The starting design was a 68-residue minibinder set against a bacterial ribosomal RNA small subunit methyltransferase D, which it met chiefly through its third helix. Nothing here rests on binding measurements: every structure and outcome is a computed prediction.

Target sequence: MKTSQVRIIGGDWRGRKLEFPSTVQQLRPTPARIRETLFNWLSPVIDGARCLDLYAGSGALGVEALSRGAADVTFVESDIVSARLLRQNLAHLGSNSKVYTMDARRFVRQVGGKWDIVFLDPPYRHGMLQQILRFLHDKDSLAKEALVYIEAERELGEVNLPAGWQYIKTRQAGQIGYFLAVYNQEEN

Starting binder sequence: EEEEEENLSEEEKELLEKGREYLREKLPNKISVGRKFRYNSLARSGKIKEFFEALEKAVEEVEEAEEQ

Predicted complex (target, then binder):
Amino acid sequence: MKTSQVRIIGGDWRGRKLEFPSTVQQLRPTPARIRETLFNWLSPVIDGARCLDLYAGSGALGVEALSRGAADVTFVESDIVSARLLRQNLAHLGSNSKVYTMDARRFVRQVGGKWDIVFLDPPYRHGMLQQILRFLHDKDSLAKEALVYIEAERELGEVNLPAGWQYIKTRQAGQIGYFLAVYNQEEN
Amino acid sequence: EEEEEENLSEEEKELLEKGREYLREKLPNKISVGRKFRYNSLARSGKIKEFFEALEKAVEEVEEAEEQ
């Protein structure tokens, strides 16, 4: 099986590498520059957070969160080969975080949970982002004022958020738009 | 995120860091990640007054909740 690698940027596992299947999909893990920016944003809040990596792929986002002190990360990845490699990567790192080999929408509907931070990097396909945002909202999967990271095609721009959500960061890098949103943000 | 917007005195930088330590150490599971994010954004932007007003309010809310 052909694999590629992505490097953990910071935290306790800085420099360690994750293997992921290069032949299963042509999508690359979130670029290092974007992951660096994201985790700079999250640095004040990542320690102790309960995180969900809902379209995990290589696990680059969720594993980075663990490396930087997240209390737990739940990984969801529908591709059997990718999920198996992710479990192996986690085992090599000494993590007992759970990996669910299932569709993200089914996970939210049938397994569920309540999360402080959610990473959304769905395949760039018709309406998937809008649909999963609605499921997270409707299934009450988000803690009060949870943060949601959204990655999408640049030309898609800011998708419509469910009621009570607000964009707080919007950036572009190459062909990628990436965003941070908050659920039910309160005034101080 | 460059720190170019932090044209603060050494005293102001020290004060903000102490406030951020308090937020991190004394309130870590008492307020939401979204509020922590917002308060830290105020500190990173050098908005000292707004940051400490928010922190003070959070402390009051936590103390009131713990009295129940």

The binder's Val33 and Phe37 lay on a largely hydrophobic surface that included the target's Trp41, Val45 and Leu147. At the head of the helix, binder residues Ser32, Gly34, Arg35 and Arg38 gathered around the target's Glu145, while Lys36, Asn40 and Arg44 lined the stretch around the target's Pro44.

## Variant 1: E1K+F37M

The binder's Glu1 had no lasting target contact, whereas Phe37 rested against the target's Trp41, Leu147, Ile168, Lys169 and Leu180. With E1K+F37M, the design was predicted to bind more weakly. No reliable pose emerged. Flexible methionine may fill this site less well than an aromatic ring, although the changes were not separated.

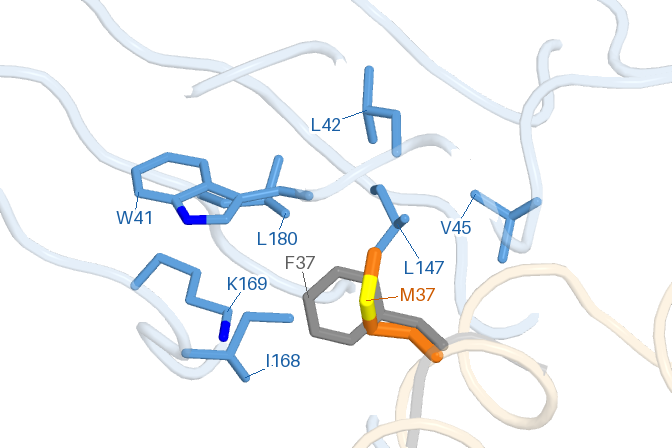
F37M near the target's Trp41, Leu147 and Ile168, with the old side chain gray, the new one orange and target residues blue. In every panel, a dashed line is a polar contact in that particular model; the description keeps to bonds found in a majority of the models.

## Variant 2: G34L+R38L

The binder's Gly34 shared a backbone hydrogen bond with the target's Glu145, and Arg38 formed a salt bridge to that residue. Predicted binding was far weaker for G34L+R38L. The complex could not be modelled with confidence. Leucine plausibly crowded the close backbone approach that glycine allowed, but either change could have contributed.

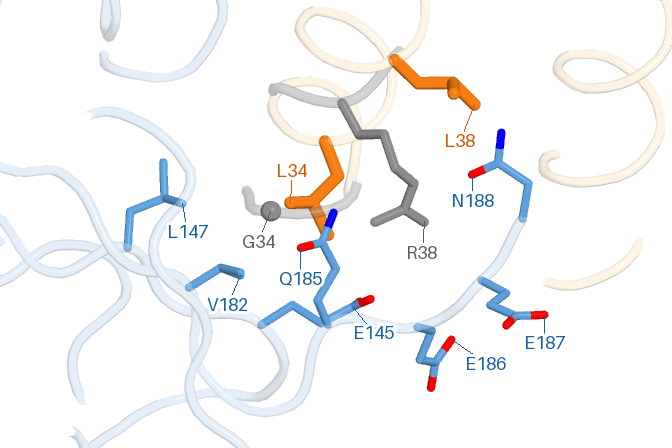
G34L+R38L, laid onto the earlier design's pose, near the target's Glu145 and Leu147.

## Variant 3: S41E+R44K

The binder's Ser41 made no steady contact; Arg44 hydrogen-bonded to the target's Ser43 and Asn40 backbone and lay against Pro44. S41E+R44K was predicted to bind more tightly and became the best design so far. Glu41 formed a salt bridge with the target's Lys169, while Lys44 kept none of arginine's contacts. The new charge pair was the likelier source of the gain.

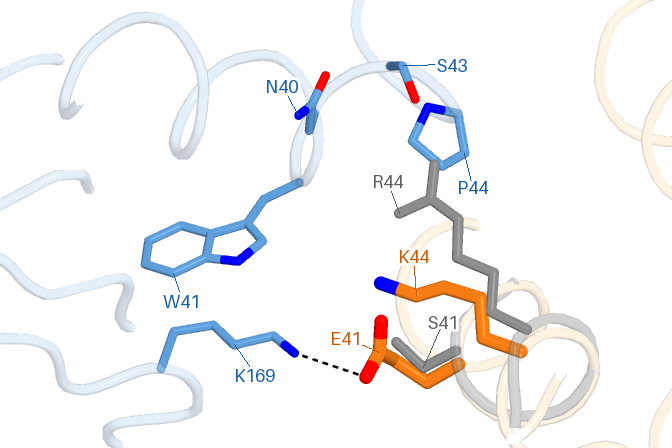
S41E+R44K with the target's Asn40, Ser43, Pro44 and Lys169.

## Variant 4: V33I

The binder's Val33 nestled among the target's Val45, Asp116, Ala146 and Leu147. V33I was predicted to weaken binding. Isoleucine no longer reached Ala146 or Leu147, although the binder's Arg35 gained a backbone hydrogen bond to the target's Glu145. The site appeared too snug for an extra carbon.

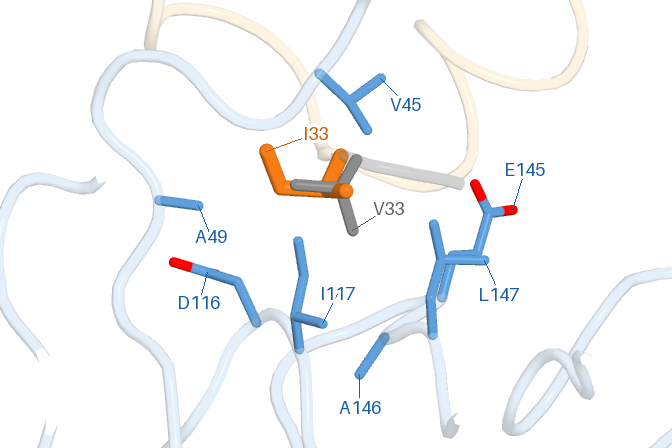
V33I among the target's Val45, Asp116, Ala146 and Leu147.

## Variant 5: P28K+K36I

The binder's Pro28 only grazed the target's Asp47, and Lys36 now merely brushed Pro44, Val45 and Asp47. Tighter binding was predicted for P28K+K36I, and both changes were carried forward. Lys28 formed a salt bridge with Asp47, and Ile36 settled against Pro44 and Val45. Isoleucine probably suited that nonpolar patch better than lysine, though its share of the gain was not isolated.

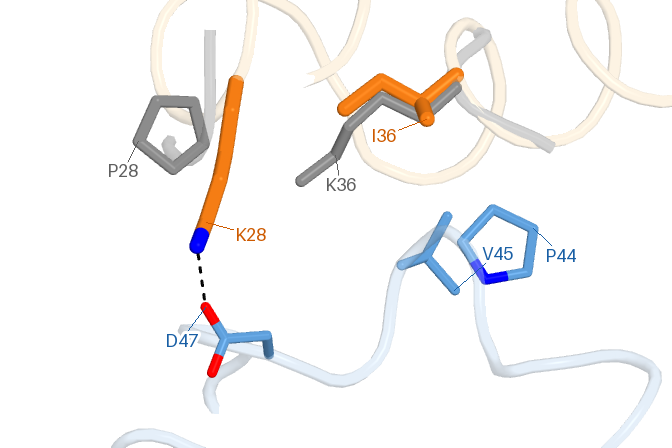
P28K+K36I beside the target's Pro44, Val45 and Asp47.

## Variant 6: E41Y

E41Y replaced the binder glutamate that paired with the target's Lys169. The variant was predicted to bind far more weakly. Tyrosine found no stable partner, suggesting that the negative charge mattered here and that a bulky neutral ring could not replace it.

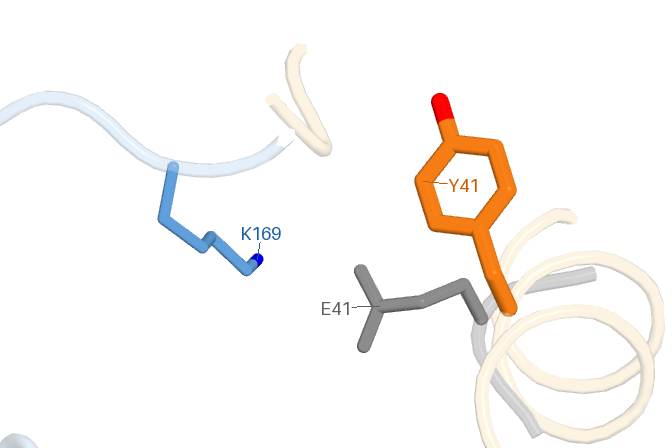
E41Y beside the target's Lys169.

## Variant 7: N29S+N40L

The binder's Asn29 lightly touched the target's Gly48, and its Asn40 lay on Pro44. Together, N29S+N40L gave weaker predicted binding. Ser29 made no steady contact, while Leu40 stayed on Pro44. The binder's Ile36 lost its hold on that proline, and Lys28 traded its salt bridge for a hydrogen bond to the proline's backbone. Leucine may have displaced its neighbours, but the serine could also have contributed.

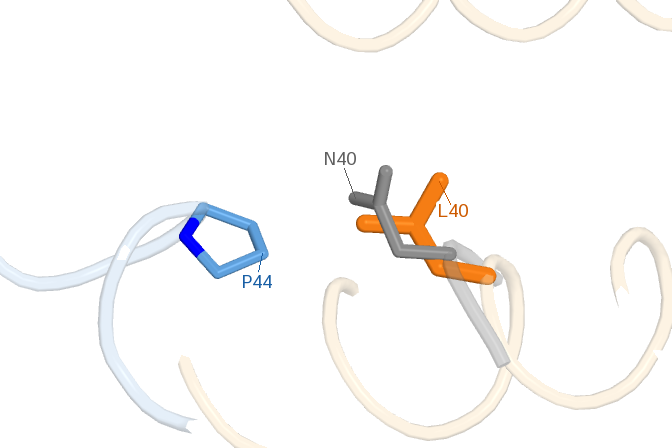
N40L beside the target's Pro44.

## Variant 8: K47R

K47R altered a binder loop residue with no regular target contact. Predicted binding was essentially unchanged. Arginine also stayed clear of the target, as suited a like-for-like exchange outside the interface.

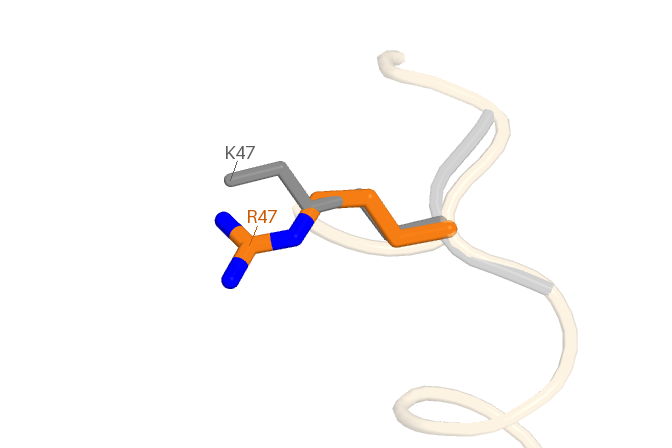
K47R, with no target residue near enough to draw.

## Variant 9: R38F

R38F replaced the binder arginine bridging to the target's Glu145. The design was predicted to bind about as well as before. Phenylalanine made no lasting contact, and the binder's Arg35 also came away from Glu145. The salt bridge therefore seemed to add little, perhaps because water competed for both charges.

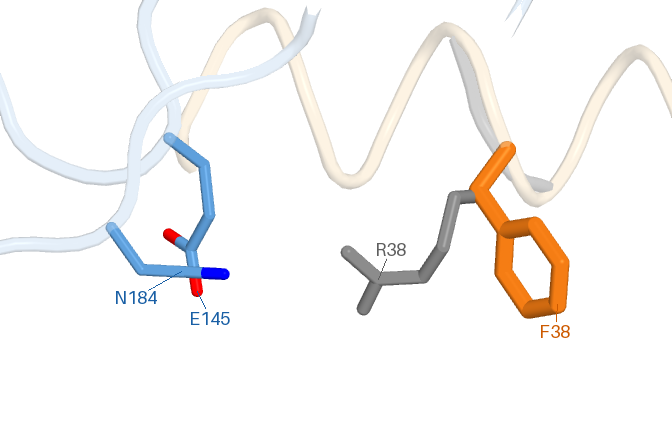
R38F near the target's Glu145 and Asn184.

## Variant 10: F52Y

Phe52, in the binder's fourth helix, did not engage the target. F52Y left predicted binding much the same. Tyrosine likewise made no contact, so its added hydroxyl apparently had little to influence.

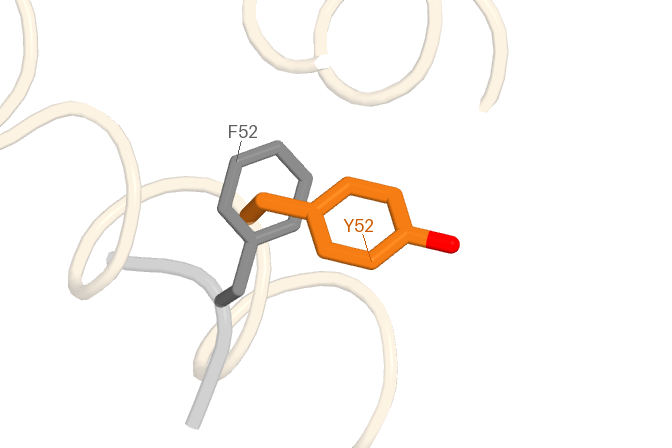
F52Y, with no target residue within drawing range.

## Variant 11: K28G

K28G removed the binder side chain paired with the target's Asp47. No appreciable change in binding was predicted. Glycine had no steady contact, implying that this salt bridge was dispensable and that the gain in variant 5 came from Ile36 or the removal of proline.

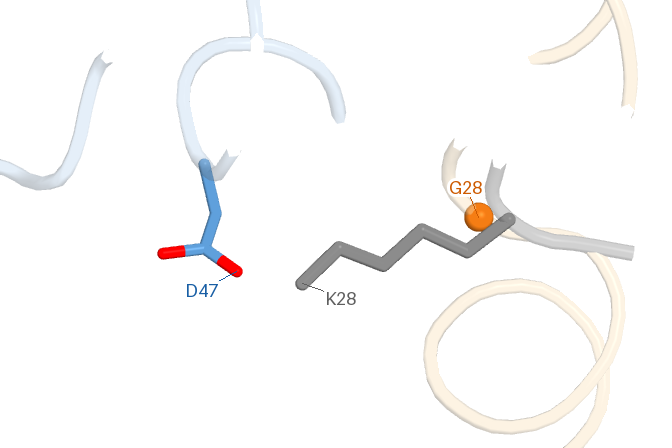
K28G near the target's Asp47.

## Variant 12: E21K+R38F

The binder's Glu21, in the second helix, had no persistent target contact, while Arg38 still paired with the target's Glu145. For E21K+R38F, predicted binding remained about level. Neither new residue engaged the target, again suggesting that the arginine was expendable.

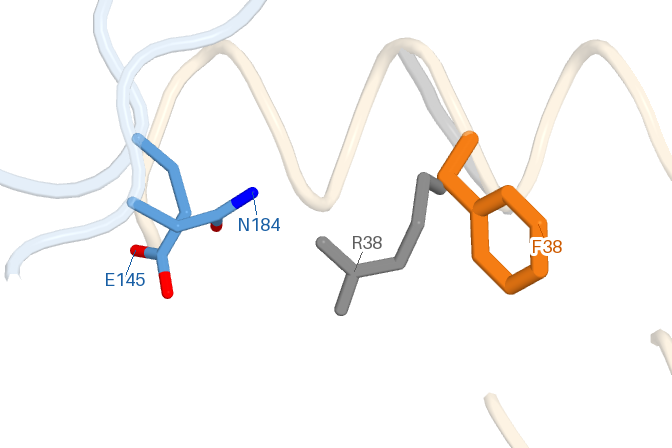
R38F with the target's Glu145 and Asn184.

## Variant 13: K28L

The binder's Lys28, still paired with the target's Asp47, was exchanged in K28L. This variant was predicted to bind more tightly and became the best design so far. Leucine rested on the target's Val45, while the binder's Asn29 hydrogen-bonded to the Asp47 backbone and lay against Gly48. The binder's Lys44 also came near the like-charged Lys169 of the target. Since glycine had made no difference, the gain probably came from nonpolar contact and a better-seated loop.

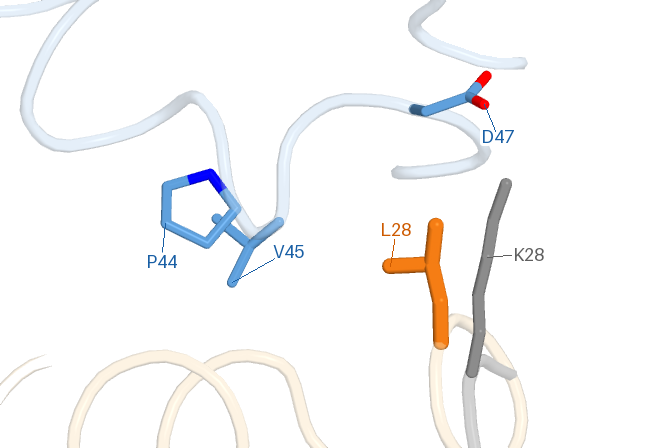
K28L beside the target's Pro44, Val45 and Asp47.

## Variant 14: K18E+R38F

The binder's Lys18 had no steady partner on the target, and Arg38 retained its bridge to the target's Glu145. Binding was predicted to be weaker with K18E+R38F. Neither replacement made a lasting contact, and the binder's Arg35 left Glu145. Because R38F had been tolerated in an earlier background, suspicion fell on K18E, but the contacts did not explain the loss.

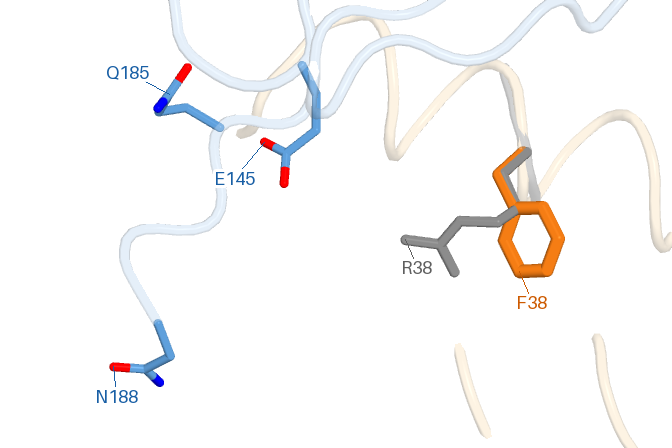
R38F near the target's Glu145, Gln185 and Asn188.

## Variant 15: N40S+K49E

The binder's Asn40 leaned on the target's Pro44, whereas Lys49 held no target contact. N40S+K49E was predicted to bind comparably to the best design so far and was not retained. Serine still touched Pro44, Glu49 stayed free, and the binder's Lys44 was no longer close to the target's Lys169. A small polar residue seemed sufficient at position 40.

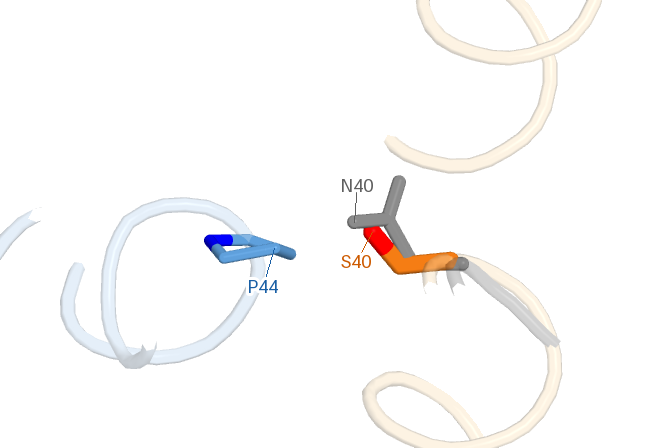
N40S beside the target's Pro44.

## Variant 16: L28E+F37M

The binder's Leu28 covered the target's Val45, and Phe37 occupied the site around Trp41 and Leu147. The prediction for L28E+F37M was much weaker binding. As with the earlier F37M variant, no trustworthy pose was found. Glutamate beside the target's nonpolar Val45 and acidic Asp47 may have compounded the loss of the ring.

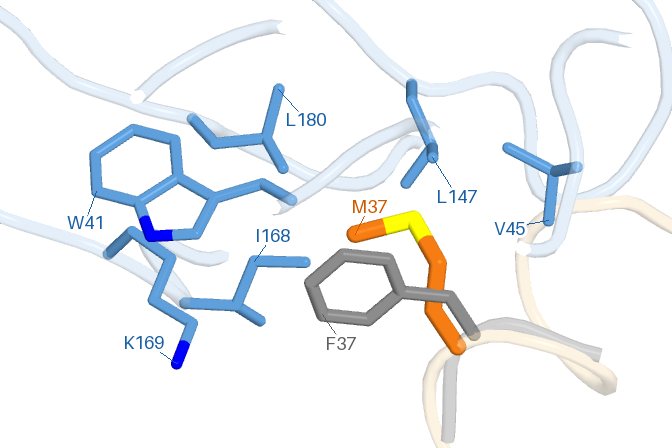
F37M, laid onto the earlier design's pose, among the target's Trp41, Leu147, Ile168 and Leu180.

## What the predictions favor

The best design overall was variant 13, carrying P28L+K36I+S41E+R44K relative to the start. It was predicted to bind far more tightly than the starting design, with a confidently modelled interface.

Final binder sequence: EEEEEENLSEEEKELLEKGREYLREKLLNKISVGRIFRYNELAKSGKIKEFFEALEKAVEEVEEAEEQ

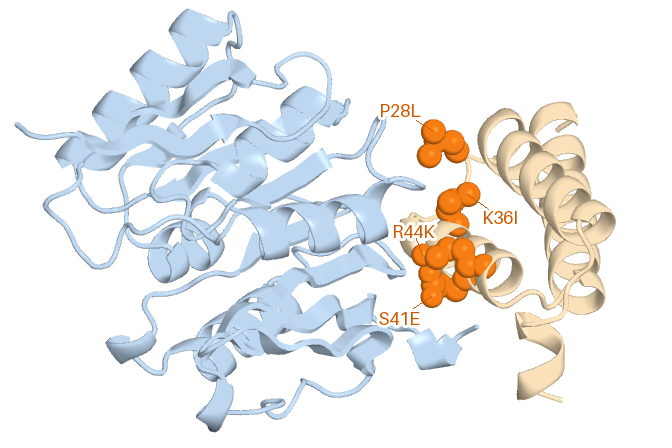
The final complex, with the target pale blue, the binder pale orange and side chains differing from the start as orange spheres.

The predictions favor a closely fitted hydrophobic core: valine at binder position 33, phenylalanine at 37 beside the target's Trp41 and Leu147, and aliphatic residues at 28 and 36 over the target's Val45. Around it, they favor glutamate at binder position 41 facing the target's Lys169, glycine at 34 against the target's Glu145 backbone, and a small polar residue at 40. The salt bridges from binder positions 28 and 38 appeared optional.

The clearest changes to avoid are isoleucine at binder position 33 and tyrosine at 41. Methionine at 37, leucine at 34 or 40, and glutamate at 18 or 28 also accompanied weaker predicted binding, although each was tested only alongside another change.